Designing an antibody against a ThiS family protein from Blautia

A glycine, the second of a pair, sits at the very tip of our target, a ThiS family protein from Blautia. Our binder is an antibody Fv, with heavy and light chains each numbered sequentially. Every structure and binding effect here is a model's prediction, and none is an experimental measurement.

The target: MRIKIIVESIIIPKSGRDHELEVGADASAADVVKKMEEEGLTGSLTAAEVLQTHMLICNSKHIGPEAELKDGDTLMIIKTLLGG

The starting design, our first lead: VH: QVQLVQSGAEVKKPGASVKVSCKASGYTFTLFSISWVRQAPGQGIEWMGWIEPGDDETNYAQKVQGRVTMTTDRSTSTAYMDLRSLRSDDTAVYYCARYGPPGDDGTGGFFGMSVWGQGTTVTVSS VL: DVVMTQSPLSLPVTLGQPASISCRSSQSLLDKYGAIYLNWFQQRPGQSPRRLIYKASSRDSGVPDRFSGSGSGTDFTLKISRVEAEDVGFYYCMQAVQDPLTFGGGTKVEIK

Predicted complex (target, then binder):
Amino acid sequence: MRIKIIVESIIIPKSGRDHELEVGADASAADVVKKMEEEGLTGSLTAAEVLQTHMLICNSKHIGPEAELKDGDTLMIIKTLLGG
Amino acid sequence: QVQLVQSGAEVKKPGASVKVSCKASGYTFTLFSISWVRQAPGQGIEWMGWIEPGDDETNYAQKVQGRVTMTTDRSTSTAYMDLRSLRSDDTAVYYCARYGPPGDDGTGGFFGMSVWGQGTTVTVSS
Amino acid sequence: DVVMTQSPLSLPVTLGQPASISCRSSQSLLDKYGAIYLNWFQQRPGQSPRRLIYKASSRDSGVPDRFSGSGSGTDFTLKISRVEAEDVGFYYCMQAVQDPLTFGGGTKVEIK
Repeated sequence: MRIKIIVESIIIPKSGRDHELEVGADASAADVVKKMEEEGLTGSLTAAEVLQTHMLICNSKHIGPEAELKDGDTLMIIKTLLGG
Repeated sequence: QVQLVQSGAEVKKPGASVKVSCKASGYTFTLFSISWVRQAPGQGIEWMGWIEPGDDETNYAQKVQGRVTMTTDRSTSTAYMDLRSLRSDDTAVYYCARYGPPGDDGTGGFFGMSVWGQGTTVTVSS
Repeated sequence: DVVMTQSPLSLPVTLGQPASISCRSSQSLLDKYGAIYLNWFQQRPGQSPRRLIYKASSRDSGVPDRFSGSGSGTDFTLKISRVEAEDVGFYYCMQAVQDPLTFGGGTKVEIK
């Protein structure tokens, strides 16, 4: 399935650009972030470090890393509001 | 495990300065802000400000603006809070606290000061 | 500044009985994504604060399930279903929706 990625973060290169990833049919948000790491979209951060430092938003709602995504979903990855 | 270890107690005269250290371990220091708070004897908790170690950005509470400087040393994973022109009403326990998820278990969501140092007692007396 | 108001200031309780602490904010702590920036802290005598609850109702790892948080918007409650001797101390709510971060005035829980 295809997931659109929107990154709003000063610690991730290419933040503010749209990305699109192909992932497995039952992929979680964490699986998508792992795929981002594999594609070189997280800079020097591991997937675990991204998940520790960023909020995950899907369908205008805050989600956890284990949340299952659907084909065509947009995953927003936002640096936390306080502390930069 | 995530840990914040602070420097020891200080006794100061009015007009002096104090610099409290907060050594972080168990996580990537540059990824999470450090807040400083204080608690006067028998009083509640007062936020003093935060520092982002990644870019040294700071935001200070208005009541200490102009007297406080927060810094980091990335090579030692240590945050510092320097409070100048001390007054007797600065007598308090000073805490550092890390923003971010509890522990190192990798869950997202950042909603407050999850890990705290042990506190540093600063006594300002004439 | 967001003002946080706690009640009661002092809460004497009998061991094994429930306790309830109220916190009210001067403005909503809800963001546009449905997250609530309300935390609860416990400070045992002589210790640093420990976070118990984040997101108004989520327990931190290692926090006993007798602690629960509820509420939304501006009105929040921390409950202890059965008070134990180790629960003695001060409890603080805190908002993290905006700077300056602000705490409630605290609630002293003590065994009567």

Trial 1. We begin with heavy F111Q and light Y33T. The starting design has no reliable pose, so neither original residue has known contacts. The pair comes out behind in the prediction. It also lacks a dependable pose, leaving the loss unexplained.

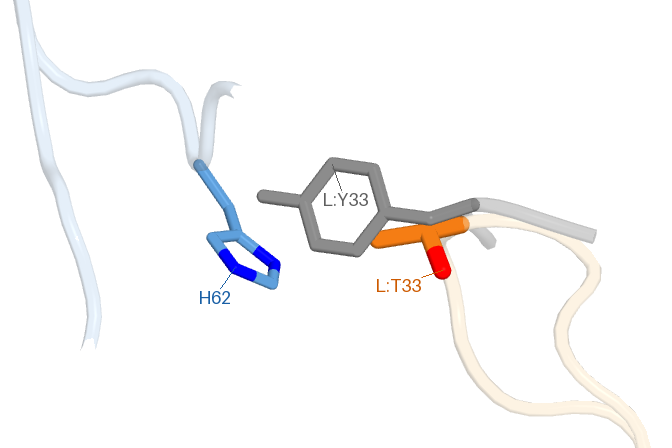
Light Y33T near target H62, with the old binder overlaid on the new pose, the old side chain gray, the new one orange and the target blue. These views use one predicted model apiece and draw its polar contacts as dashes; the description keeps to bonds found in a majority of the models.

Trial 2. Next come heavy L31S and D104Y, again with no known contacts beforehand. Computed binding goes down. The placement remains uncertain, and we cannot separate the two replacements.

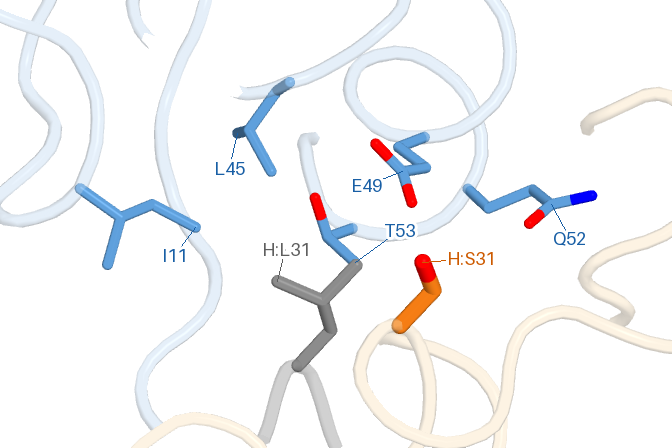
Heavy L31S with target I11, L45, E49, Q52 and T53.

Trial 3. Heavy L31Y puts an aromatic ring at that same unplaced leucine. Predicted affinity decreases. Without a trustworthy pose, contacts offer no reason.

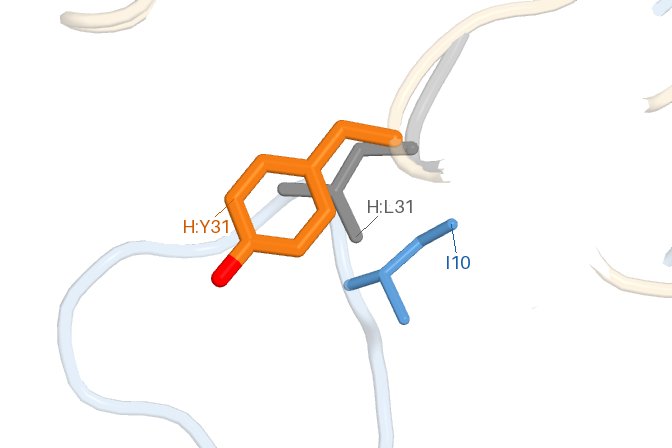
Heavy L31Y near target I10, with the old binder overlaid on the new pose.

Trial 4. Light V97L lengthens a CDR-L3 side chain whose contacts are likewise unknown. The modelled interface improves, and this becomes the current lead. We now have a credible pose, although L97 only grazes target G84, too little to explain the gain.

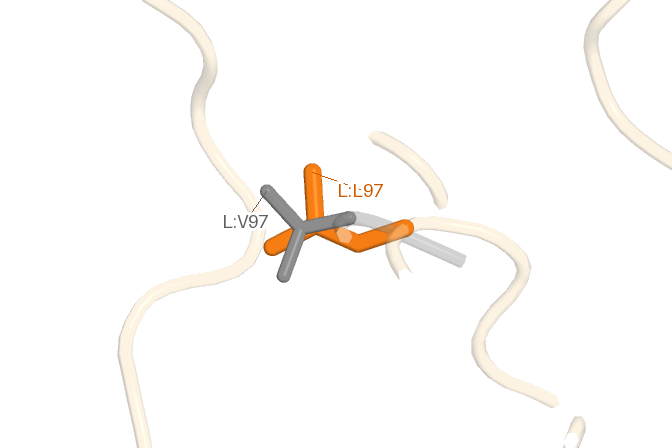
Light V97L, with no target residue close enough to draw.

Trial 5. Heavy Y99E replaces a CDR-H3 tyrosine that brushes target L81 and G83. Computed binding goes down, and the pose becomes uncertain again. A charged group probably suits this nonpolar stretch of the target's tail poorly.

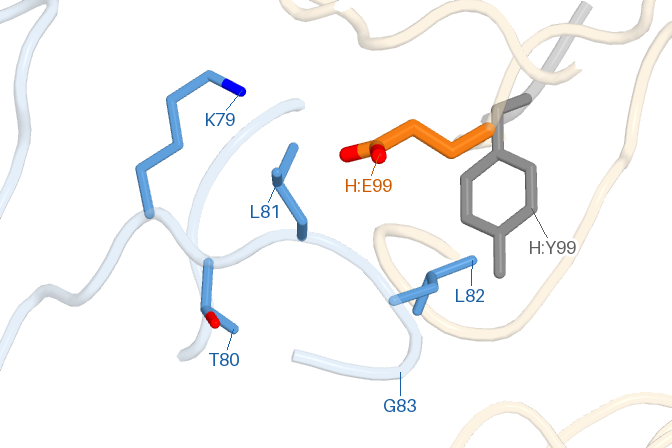
Heavy Y99E beside target K79 through G83.

Trial 6. We combine heavy S33G, heavy G109L and light D99G. S33 rests on target L82, G109 has no consistent partner, and D99 forms a backbone hydrogen bond with target G83. The variant comes out behind in the prediction and cannot be placed reliably. The new glycines may loosen the loops around the tail, but no replacement is isolated.

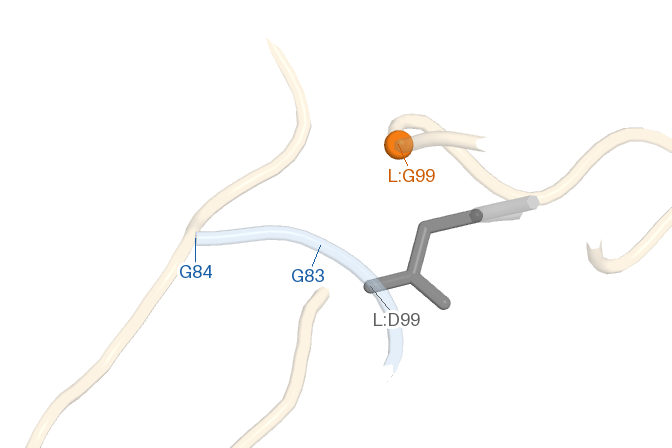
Light D99G with target G83 and G84.

Trial 7. Now we make heavy G54E and T107F. G54 has no stable contact, while T107 lies against target P65. Predicted affinity increases, and both enter the current lead. E54 reaches target I10 and I11, and F107 covers target G64 and P65. Heavy E52 also meets target I10, while light D31 and Y33 engage target H62, with Y33 leaving I78. Either larger side chain could help by burying more surface.

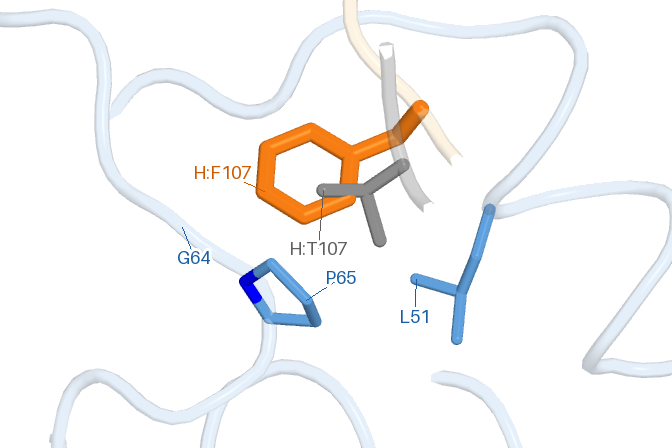
Heavy T107F with target L51, G64 and P65.

Trial 8. Heavy S33A removes the hydroxyl from a serine that now has no lasting contact. The modelled interface improves, so we keep it. A33 packs against target L81, as do heavy W50 and E52. Heavy G109 gains a backbone hydrogen bond with target Q52, while heavy F110 and F111 lose target H54 and H62, respectively. A small nonpolar side chain seems to make a better seat for L81.

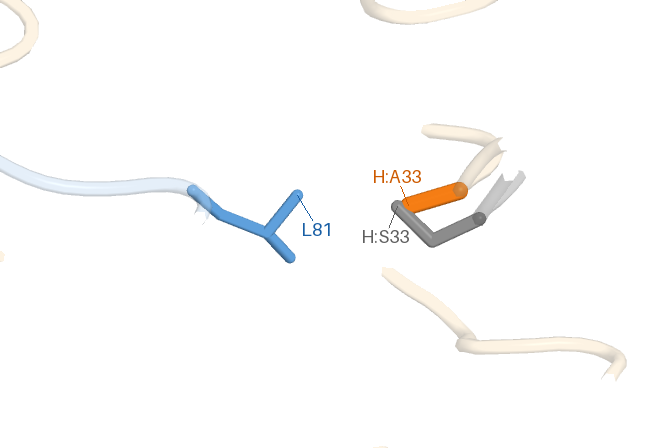
Heavy S33A with target L81.

Trial 9. Heavy G106E and light A96E add two acids. G106 skims target Q52, and A96 skims target L81, L82 and G83. Computed binding goes down sharply. The glutamates make only glancing contacts, E106 with target L51 and Q52, and E96 with L82 and G83. Charge without a partner may be costly, though either could be responsible.

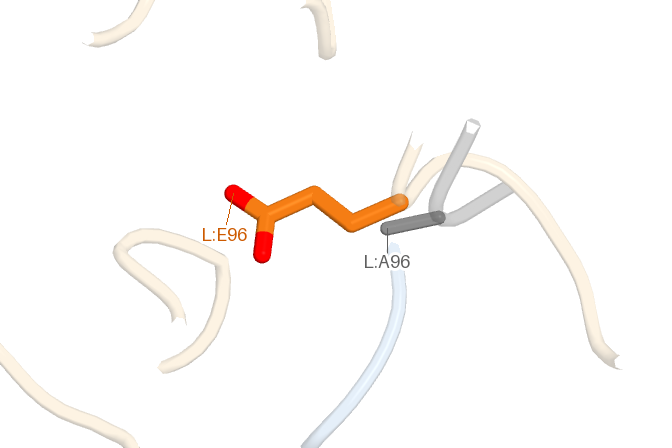
Light A96E, with no target residue close enough to draw.

Trial 10. Heavy F32T and Y99F alter two aromatics, the first lying on target Q52 and T53, the second on target L81. The pair comes out behind in the prediction. T32 keeps only T53, F99 still meets L81, and light D31 loses its hydrogen bond to target H62 and its packing on G84. The missing ring at 32 or hydroxyl at 99 could each matter.

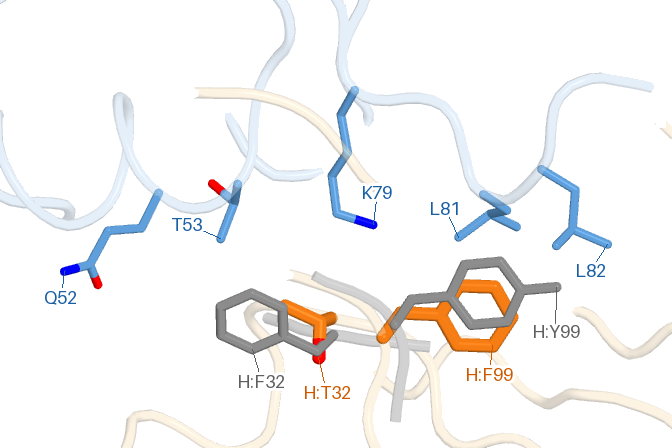
Heavy F32T and Y99F with target Q52, T53, K79, L81 and L82.

Trial 11. We try heavy D56G with light Y37I and A96N. D56 has no regular partner, Y37 packs against target L82 and G83, and A96 just brushes the tail. Predicted affinity increases, and all three join the current lead. G56 stays clear and I37 keeps G83, while N96 hydrogen-bonds to the backbone of target L81 and, through its own backbone, to G83. Light D31 gains a hydrogen bond to the target G84 backbone, though heavy G109 and light L97 lose their backbone bonds. A neutral amide plausibly suits the exposed tail backbone better than the earlier glutamate, but the credit is shared.

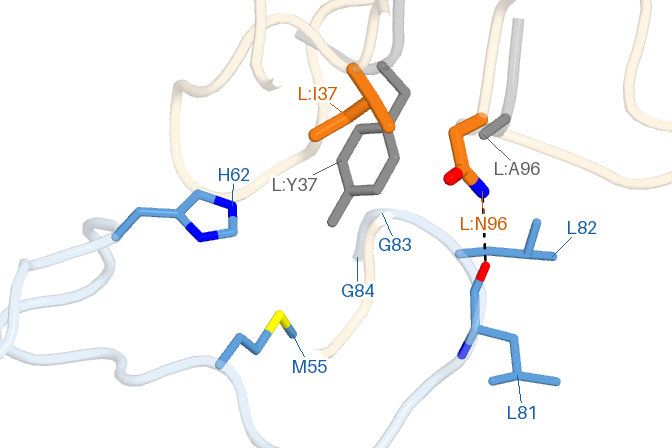
Light Y37I and A96N with target M55, H62 and L81 through G84.

Trial 12. Here we make heavy G106T, heavy G109N and light D31Y. G106 grazes target L51 and Q52, and G109 has no steady partner. D31 hydrogen-bonds to target H62 and the G84 backbone, packing against both and G83. The modelled interface deteriorates badly. Y31 lies on target M55 and L81 without those bonds, T106 and N109 only brush Q52, and heavy Y99 shifts from target L81 to L82. Losing the aspartate's bonds is a likely cause, though the glycines may matter too.

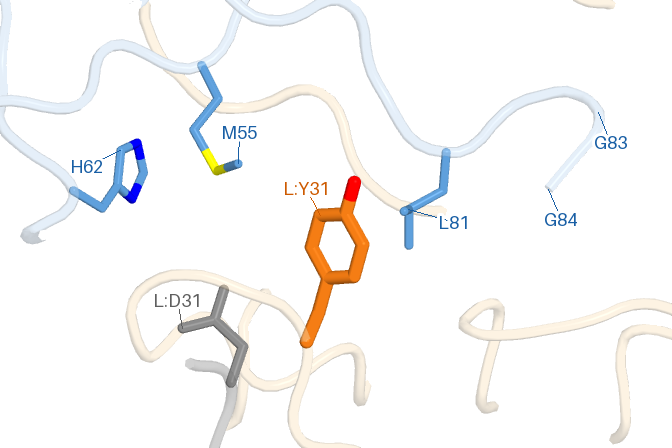
Light D31Y with target M55, H62, L81, G83 and G84.

Trial 13. Heavy E52A shortens a glutamate that forms a salt bridge with target K79 and packs against target I10 and L81. Predicted affinity decreases steeply, and no reliable pose remains. Alanine has neither the charge nor the reach, which suggests these contacts anchor the binder.

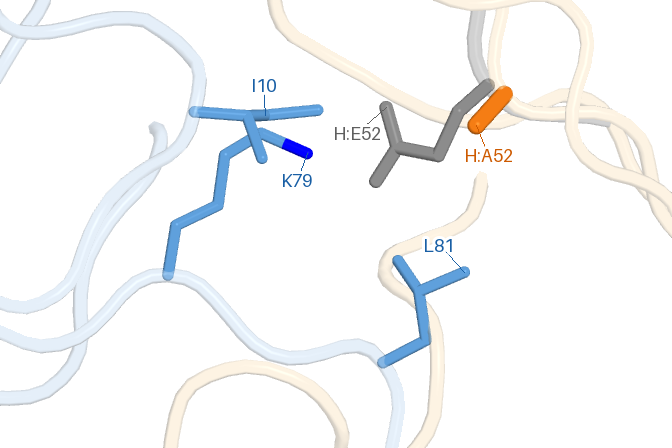
Heavy E52A, overlaid on the earlier pose, with target I10, K79 and L81.

Trial 14. Heavy E52P puts proline in place of that same partner of target K79, I10 and L81. It comes out far behind in the prediction, again without a dependable pose. Proline may distort the loop, but losing the glutamate's contacts would account for both results.

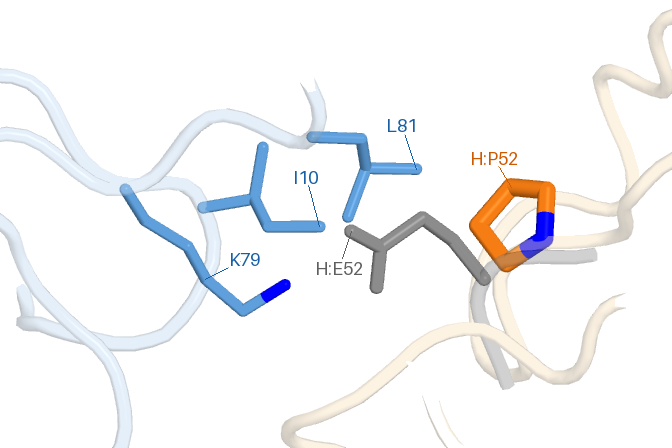
Heavy E52P, overlaid on the earlier pose, with target I10, K79 and L81.

Trial 15. Heavy Y99L swaps the ring lying against target L81 for a branched chain. Computed binding goes down by a wide margin. L99 holds no steady contact, heavy L31 moves from target I11 to T53, and heavy F107 loses target L51 and L56. Being nonpolar is apparently not enough, and tyrosine's length and shape seem to count.

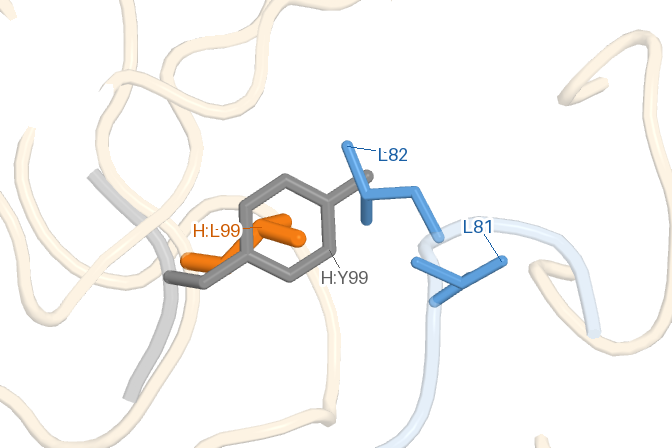
Heavy Y99L with target L81 and L82.

Trial 16. Heavy E54D takes one methylene from the side chain resting on target I10 and I11. The modelled interface deteriorates markedly. D54 scarcely reaches them, and heavy A33 and Y99 both lose target L81. The shorter side chain probably brings its charge close while offering little carbon to pack with.

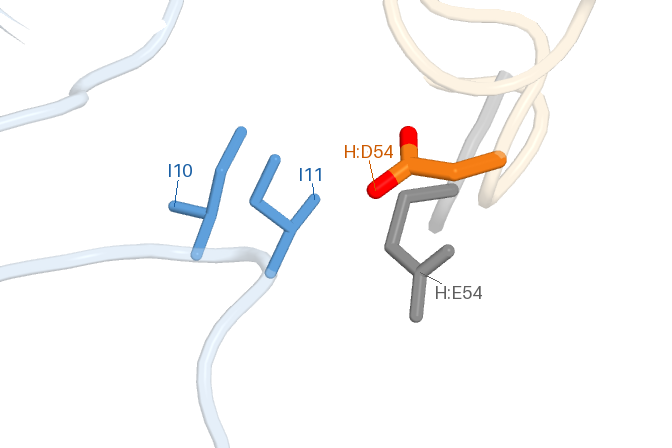
Heavy E54D with target I10 and I11.

Trial 17. Heavy E54Y comes with light D99M. E54 lies on target I10 and I11, and D99 on target L82. Predicted affinity increases, making this the current lead. Both new residues keep those partners, although heavy E52 loses I10. Each replacement exchanges an acid for a more hydrophobic group on a nonpolar patch, a plausible benefit that we cannot divide between them.

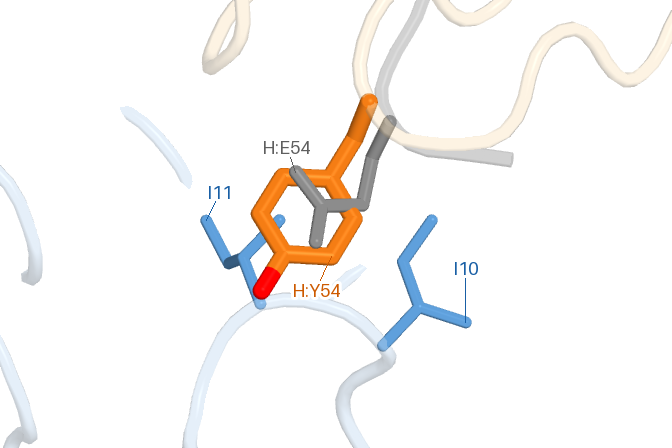
Heavy E54Y with target I10 and I11.

That design is the best overall, far ahead of the start in the prediction and with a confidently modelled interface. It carries heavy S33A, G54Y, D56G and T107F, and light Y37I, A96N, V97L and D99M.

Its sequence: VH: QVQLVQSGAEVKKPGASVKVSCKASGYTFTLFAISWVRQAPGQGIEWMGWIEPYDGETNYAQKVQGRVTMTTDRSTSTAYMDLRSLRSDDTAVYYCARYGPPGDDGFGGFFGMSVWGQGTTVTVSS VL: DVVMTQSPLSLPVTLGQPASISCRSSQSLLDKYGAIILNWFQQRPGQSPRRLIYKASSRDSGVPDRFSGSGSGTDFTLKISRVEAEDVGFYYCMQNLQMPLTFGGGTKVEIK

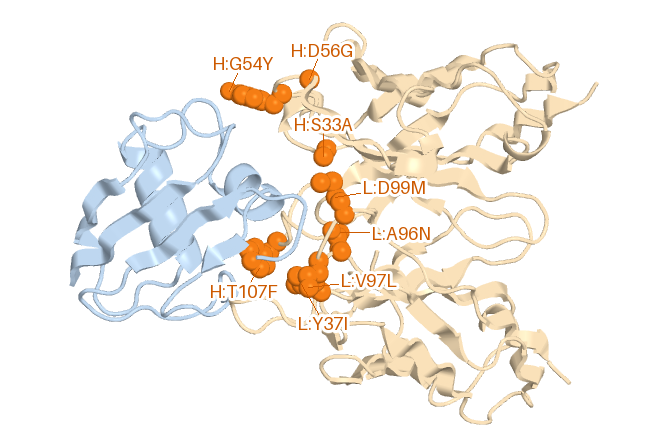
The final complex, with the target pale blue, the binder pale orange and side chains that differ from the start as orange spheres.

So what does this target want? The predictions favor a binder that holds its tail, L81 through G84. Target L81 sits against a small nonpolar residue at heavy 33, with heavy W50 and Y99 alongside, and target L82 meets light M99. The tail's backbone takes hydrogen bonds from heavy Y99 and light N96 and D31, the last also bonding to target H62, where light Y33 packs. The clearest charge preference is glutamate at heavy 52, opposite target K79.

Around that core, the predictions favor aromatic surfaces: heavy Y54 on target I10 and I11, heavy F32 on Q52 and T53, and heavy F107 on L51, L56, G64 and P65, although each was tested alongside another replacement. They argue against removing the salt bridge, putting aspartate at heavy 54, or trading heavy Y99 for leucine or glutamate. More tentatively, they also discourage an acid at light 96 and a bulky ring at light 31.